Shaping a nanobody to a DUF6894 protein

The target is a DUF6894 domain-containing protein from Hyphomicrobiales, and the sequence used may be just one domain of it.

Target: MPRYFFNLNLEGEVVPDLEGQDFRDADEAWEATLAMARNLMQTEFSRPVNWTACYFQVTDEAGDIVHEFPFVEAINLSHPMH

Starting nanobody: QVQLVESGGGLVQAGDSLRLSCAASGRFFSLFAMGWFRQALGKEREFVAVISSSGGSTYYTDSVKGRFTISRDNAKNTVYLQMNSLKPEDTAVYYCARFKSLNMGGYTTPENYNYWGQGTQVTVSS

Structure prediction before any mutation:
Amino acid sequence: MPRYFFNLNLEGEVVPDLEGQDFRDADEAWEATLAMARNLMQTEFSRPVNWTACYFQVTDEAGDIVHEFPFVEAINLSHPMH
Amino acid sequence: QVQLVESGGGLVQAGDSLRLSCAASGRFFSLFAMGWFRQALGKEREFVAVISSSGGSTYYTDSVKGRFTISRDNAKNTVYLQMNSLKPEDTAVYYCARFKSLNMGGYTTPENYNYWGQGTQVTVSS
Repeated sequence: MPRYFFNLNLEGEVVPDLEGQDFRDADEAWEATLAMARNLMQTEFSRPVNWTACYFQVTDEAGDIVHEFPFVEAINLSHPMH
Repeated sequence: QVQLVESGGGLVQAGDSLRLSCAASGRFFSLFAMGWFRQALGKEREFVAVISSSGGSTYYTDSVKGRFTISRDNAKNTVYLQMNSLKPEDTAVYYCARFKSLNMGGYTTPENYNYWGQGTQVTVSS
């Protein structure tokens, strides 16, 4: 299975993924990106983070960018539970 | 952006205790694991202890297990190292460092930490 690295940009600070995770393909990696962004925002929702200035940059083992995922997309694509 | 400032070092006798503090500036402190390293004169910087972002997991080098305790207070952006039963071989400059990733893989490797304090000297005499 291909390995993907979920590098994070937090208001301009680069936070590299040192381990990576294996997924079937880039579409599955994208679904994981959405889940990770939601989890981070839920875990840190009480802190003064400007999530509009945060995004993931997902790369493959060759270092090529597979996709970029602004955190605001997780807000727009998510429906809050009742 | 992130600054780390250690304090609490000093000259003590074998068997004494010291508590080191590391004050972190900037945002996102609670997202990152924090570590303590030490460097004795003429030696390479070595891993001492690490604490996960939440404080739920801690790991120590074998020579300090049972004597040193790492802790953190995310509300104060501060990491602590309680050092009990100090020995002359604990003499070193102690450095606080922030892990560069949200995971902890390779936490004993100094190259995986991207912010470092200037260090605080701990000297333990016989």

The site combines the target's strand residues L8, L10, E13 and V15, helix residue L40, and loop residues E11, P16 to E19 and T43 to V49. The nanobody meets it with CDR1 and CDR3. Numbering runs sequentially along each chain, without an antibody scheme.

Nothing here is tested at the bench: all structures and binding effects are computed. Every mutation is in the binder, and each mutant is made from and compared with the template, the best design so far.

In CDR1, F28 rests against the target's L10, E11 and V49. Could you tell me whether F28L improves affinity? No, predicted affinity drops. The mutant cannot be placed reliably, so its contacts are unknown. Leucine is still hydrophobic, but probably covers this patch less well than a broad ring.

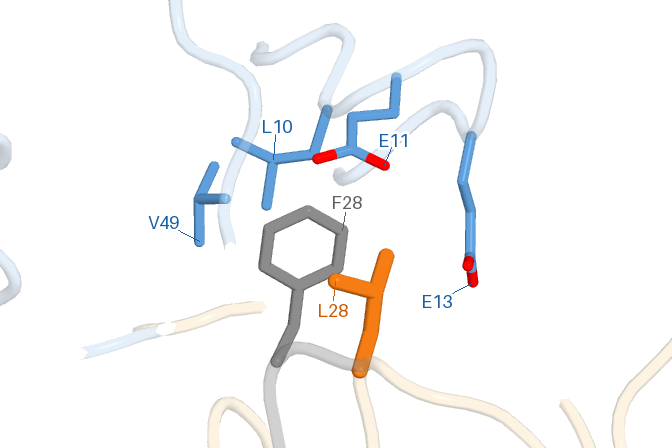
F28L beside target L10, E11, E13 and V49, with the old side chain gray, the new one orange and target residues blue. In every panel, a dashed line is a polar contact in that particular model; the text follows the consensus of the predictions, so the two can differ.

In CDR3, F99 and S101 both touch target L18, and S101 hydrogen bonds to the backbone of target P16. Is the binder improved by F99L with S101A? It appears not; predicted binding worsens greatly, and the pose becomes uncertain. Alanine lacks the hydroxyl for that bond, but either mutation could be responsible.

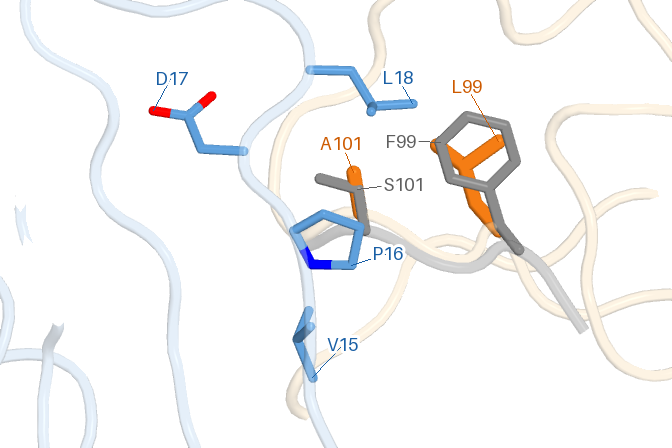
F99L and S101A near target V15, P16, D17 and L18.

Y115 in CDR3 lies against target E13. Does binding survive Y115L intact? No, it weakens in the model, which finds no dependable arrangement. Leucine has neither tyrosine's reach nor its hydroxyl, so it may be a poor neighbor for a glutamate.

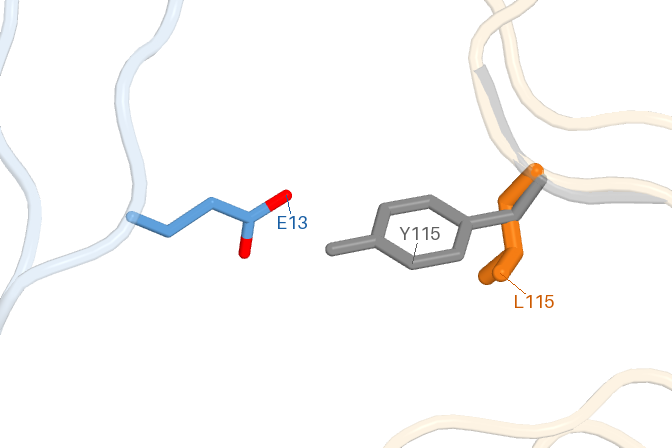
Y115L overlaid on the template's pose, beside target E13.

R27 in CDR1 forms a salt bridge with target E11, while S101 bonds to the target's P16 backbone and touches its L18. Do R27A and S101T together raise affinity? No, computed affinity falls, and the binder's placement is unclear. Alanine gives up the charge, and threonine's extra methyl might crowd the target backbone, but these effects cannot be separated.

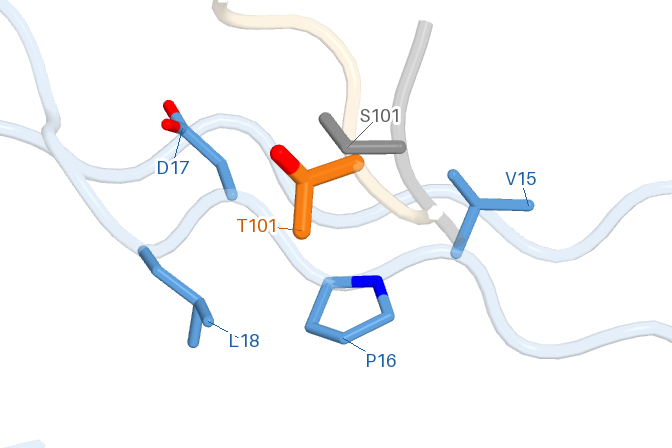
S101T near target V15, P16, D17 and L18.

F32 in CDR1 sits against target V15. Is the binder improved by F32H? It appears not; modelled binding is far worse, with no trustworthy pose. A smaller, polar ring probably makes a poor partner for valine's hydrocarbon side chain.

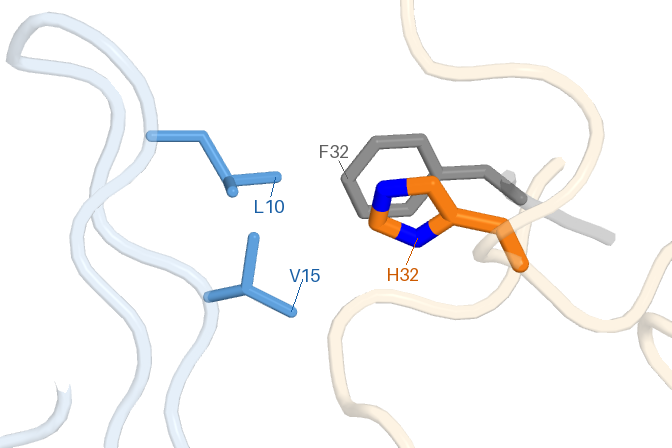
F32H beside target L10 and V15.

L31 in CDR1 touches target E44, and Y115 touches target E13. Does binding survive L31R with Y115G? No, it is predicted to weaken sharply, and the new contacts cannot be read. Arginine might seem suited to a glutamate, but glycine simultaneously removes a tyrosine whose replacement has already proved costly, so neither mutation can be judged alone.

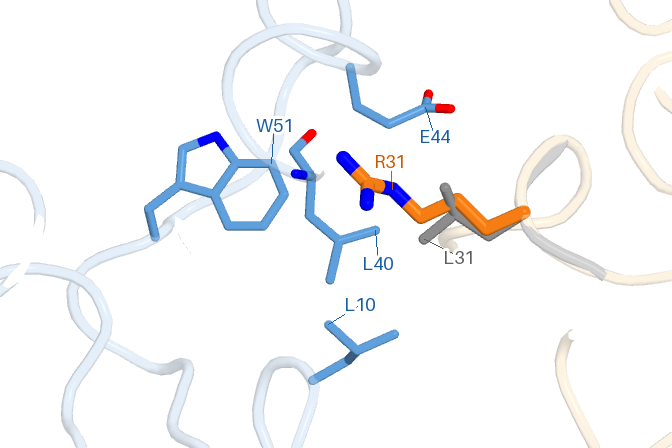
L31R overlaid on the template's pose, near target L10, L40, E44 and W51.

R27 pairs its charge with target E11. Can you say whether R27K improves affinity? Yes, predicted affinity improves, and this mutant becomes the template. Lysine keeps the salt bridge, lies along target E11 and V49, and hydrogen bonds to the backbone of target P48. Binder N74 also gains a hydrogen bond through its backbone to target R47. The slimmer tip probably fits this loop better while supplying the same charge.

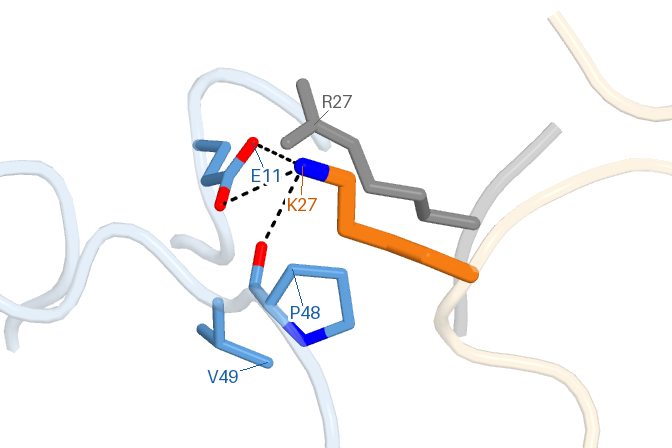
R27K beside target E11, P48 and V49.

S30 in CDR1 hydrogen bonds to target E44, and F99 leans on target L18. Is the binder improved by S30I with F99M? It appears so, by a large predicted margin, and both mutations join R27K in the template.

I30 nestles against target T43 and F45, while M99 makes no lasting target contact. Binder F28 and L31 now reach target F45 too, and K27 touches target R47. The binder loses L31's contact with target E44, L102's with target L8, and the N74 hydrogen bond. A hydrophobic cluster around target F45 plausibly explains the gain, although neither mutation is tested alone.

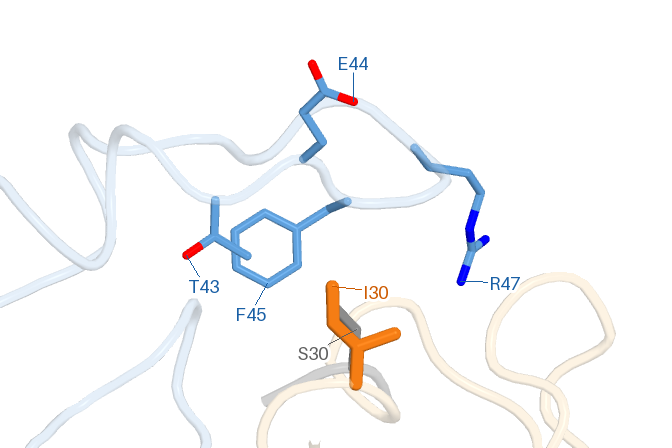
S30I beside target T43, E44, F45 and R47.

S101 still bonds to the target's P16 backbone and touches its L18. Does binding survive S101F intact? No, it weakens greatly in the prediction. The ring touches target P16 and L18 but cannot make the hydrogen bond. Binder K100 also loses contact with target L18, and binder N103 loses a bond to that residue's backbone. Added bulk seems a poor exchange for close polar pairing.

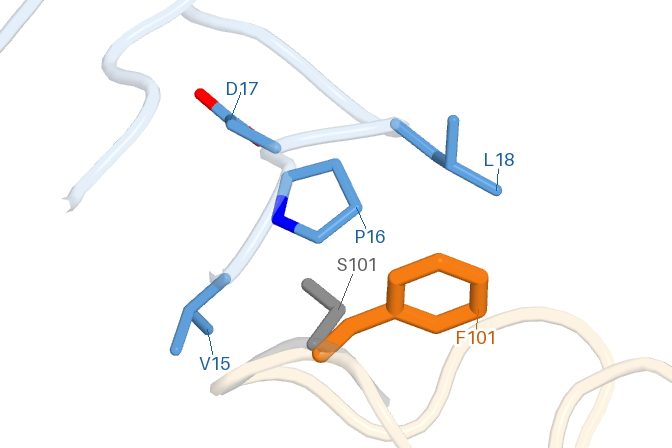
S101F near target V15, P16, D17 and L18.

G105 in CDR3 hydrogen bonds through its backbone to target E19. Would you tell me whether G105T improves affinity? No, predicted affinity is about steady, and the template keeps glycine. Threonine touches target L18 in place of that bond, and binder N103 bonds to target D17 instead of the L18 backbone. Binder K100 leaves target L18, and S101 loses its bond to target P16. The gains and losses may roughly cancel.

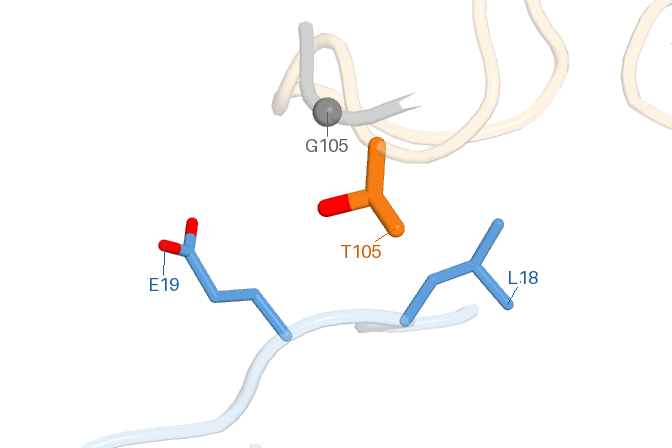
G105T beside target L18 and E19.

R98 in CDR3 forms a salt bridge with target E13. Is the binder improved by R98N? It appears not; computed binding worsens greatly, and the model cannot settle on a pose. Asparagine is short and neutral, so losing the charge pair is the likely cause.

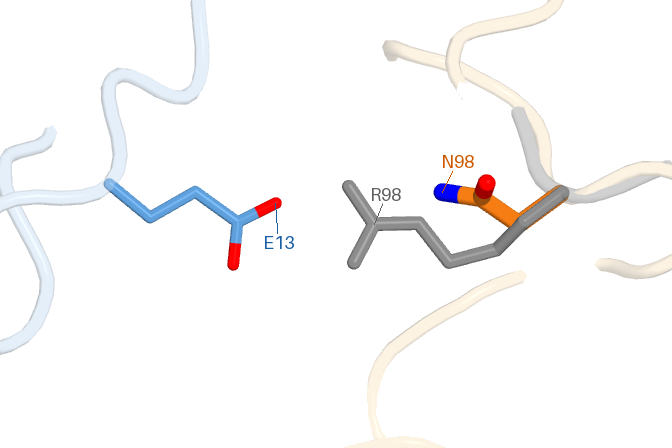
R98N overlaid on the template's pose, beside target E13.

L102 in CDR3 rests on target V15. Does binding survive L102K intact? No, it is modelled as far weaker. Lysine touches target L8 and bonds to the target's F6 backbone, while its own backbone bonds to that of target P16. Binder S101 gains contact with target P16, and N103 bonds to target D17. However, binder F28 and I30 leave target F45, and K27 leaves target R47. Placing a charge among hydrophobic residues probably costs more than the new bonds repay, and may shift CDR1 as well.

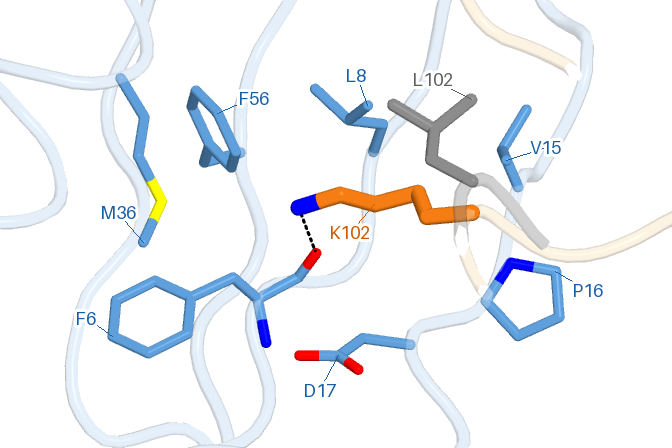
L102K among target F6, L8, V15, P16, D17, M36 and F56.

K27 engages the target's E11, R47, P48 and V49, while N103 in CDR3 bonds to the target's L18 backbone and touches its E19. Do K27R and N103G together improve affinity? No, predicted affinity drops steeply. Arginine keeps only the salt bridge, and glycine makes no stable contact. Binder F28 leaves target E11, and S101 and Y115 lose hydrogen bonds to target P16 and E13, respectively. The earlier preference for lysine suggests that K27R contributes, but glycine may also loosen CDR3.

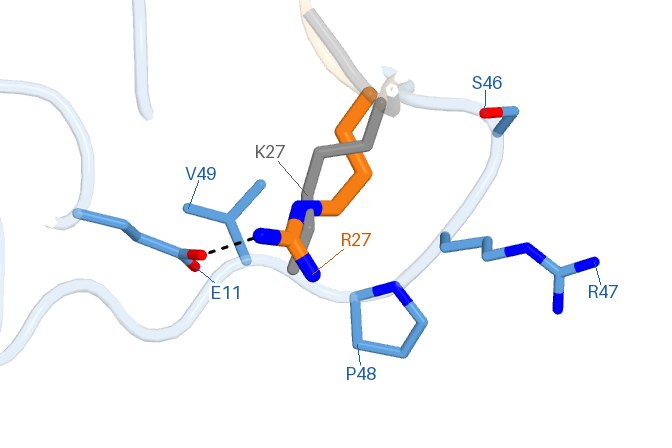
K27R beside target E11, S46, R47, P48 and V49.

S101 lies beside target L18, bonded to the backbone of target P16. Is the binder improved by S101L? It appears not; predicted binding is much worse, and no pose is convincing. Like phenylalanine, leucine adds bulk and removes the hydroxyl, which suggests that this spot favors a small hydrogen-bonding residue.

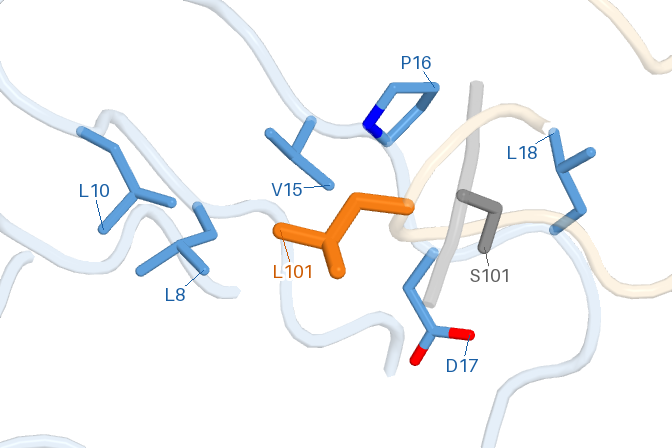
S101L overlaid on the template's pose, near target L8, L10 and V15 to L18.

F32 presses against target V15. Does binding survive F32Y intact? No, it weakens in the model. Tyrosine still touches target V15, and binder K100 and N112 gain contacts with target P16 and L18, respectively, while K27 loses its close packing against target E11. These shifts do not clearly explain the drop, but tyrosine and histidine together suggest that polar groups are unwelcome here.

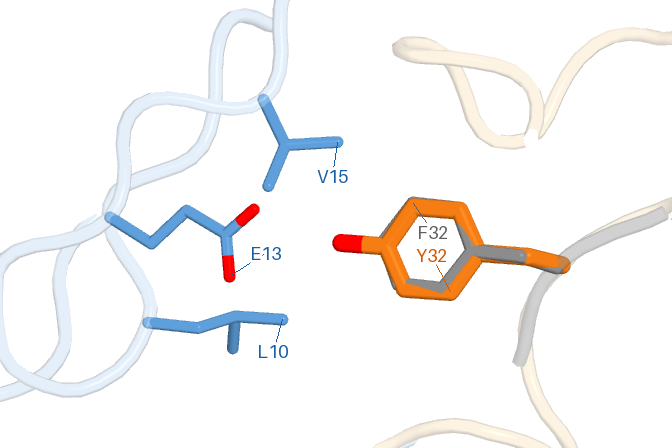
F32Y beside target L10, E13 and V15.

G26 in CDR1 only grazes target R47, while S101 meets the target's P16 backbone and L18. Could you say whether G26L with S101P improves affinity? No, computed affinity falls a long way, leaving the pose in doubt. Proline removes the hydroxyl and constrains CDR3, and leucine may restrict CDR1, but their shares of the loss are unknown.

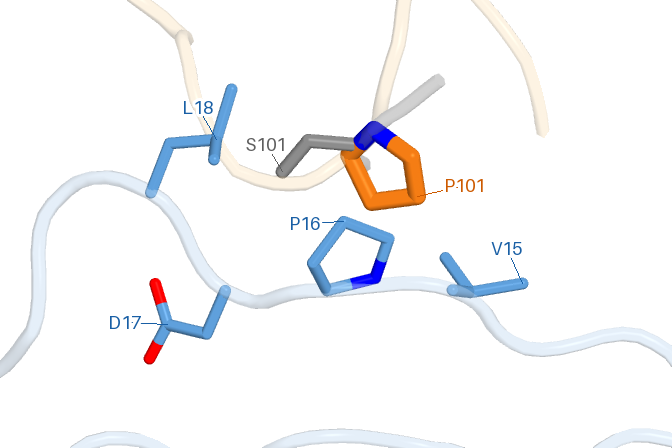
S101P overlaid on the template's pose, near target V15, P16, D17 and L18.

R98 pairs with target E13, and S101 bonds to target P16 beside L18. Is the binder improved by combining R98N and S101L? It appears not; predicted binding worsens greatly, with no reliable placement. Each mutation is damaging alone, and neither seems to compensate for the other.

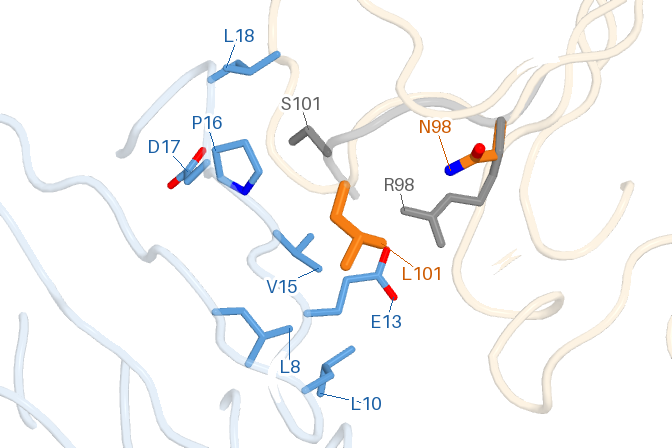
R98N and S101L overlaid on the template's pose, near target L8, L10, E13 and V15 to L18.

The best design carries R27K, S30I and F99M. It is predicted to bind far better than the starting nanobody, and its interface is modelled with confidence.

Final nanobody: QVQLVESGGGLVQAGDSLRLSCAASGKFFILFAMGWFRQALGKEREFVAVISSSGGSTYYTDSVKGRFTISRDNAKNTVYLQMNSLKPEDTAVYYCARMKSLNMGGYTTPENYNYWGQGTQVTVSS

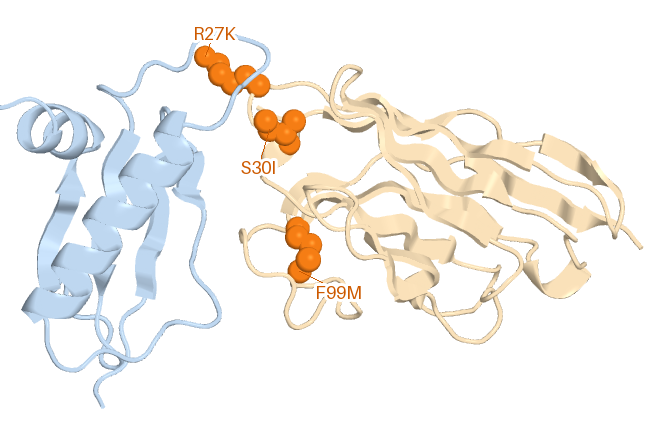
The whole final complex, with the target pale blue, the binder pale orange and the side chains that differ from the start as orange spheres.

The predictions favor a hydrophobic center flanked by positive charges. In the binder, F28, I30 and L31 gather around target F45, with F28 also covering target L10 and V49, and L31 reaching target L40. Isoleucine's benefit is established only alongside M99. Target V15 is best served by nonpolar partners, the binder's F32 and L102. Target E11 prefers lysine to arginine at binder position 27, and target E13 favors the long, charged R98 together with the hydrogen-bonding Y115.

Along the target's P16 to E19 loop, the predictions favor a small serine at binder position 101, supported by K100, N103 and G105, although threonine is tolerated at 105. They argue against bulky hydrophobic residues at 101, polar rings at 32, lysine at 102, loss of the charge at 98, and trading the aromatic rings at 28 or 115 for leucine.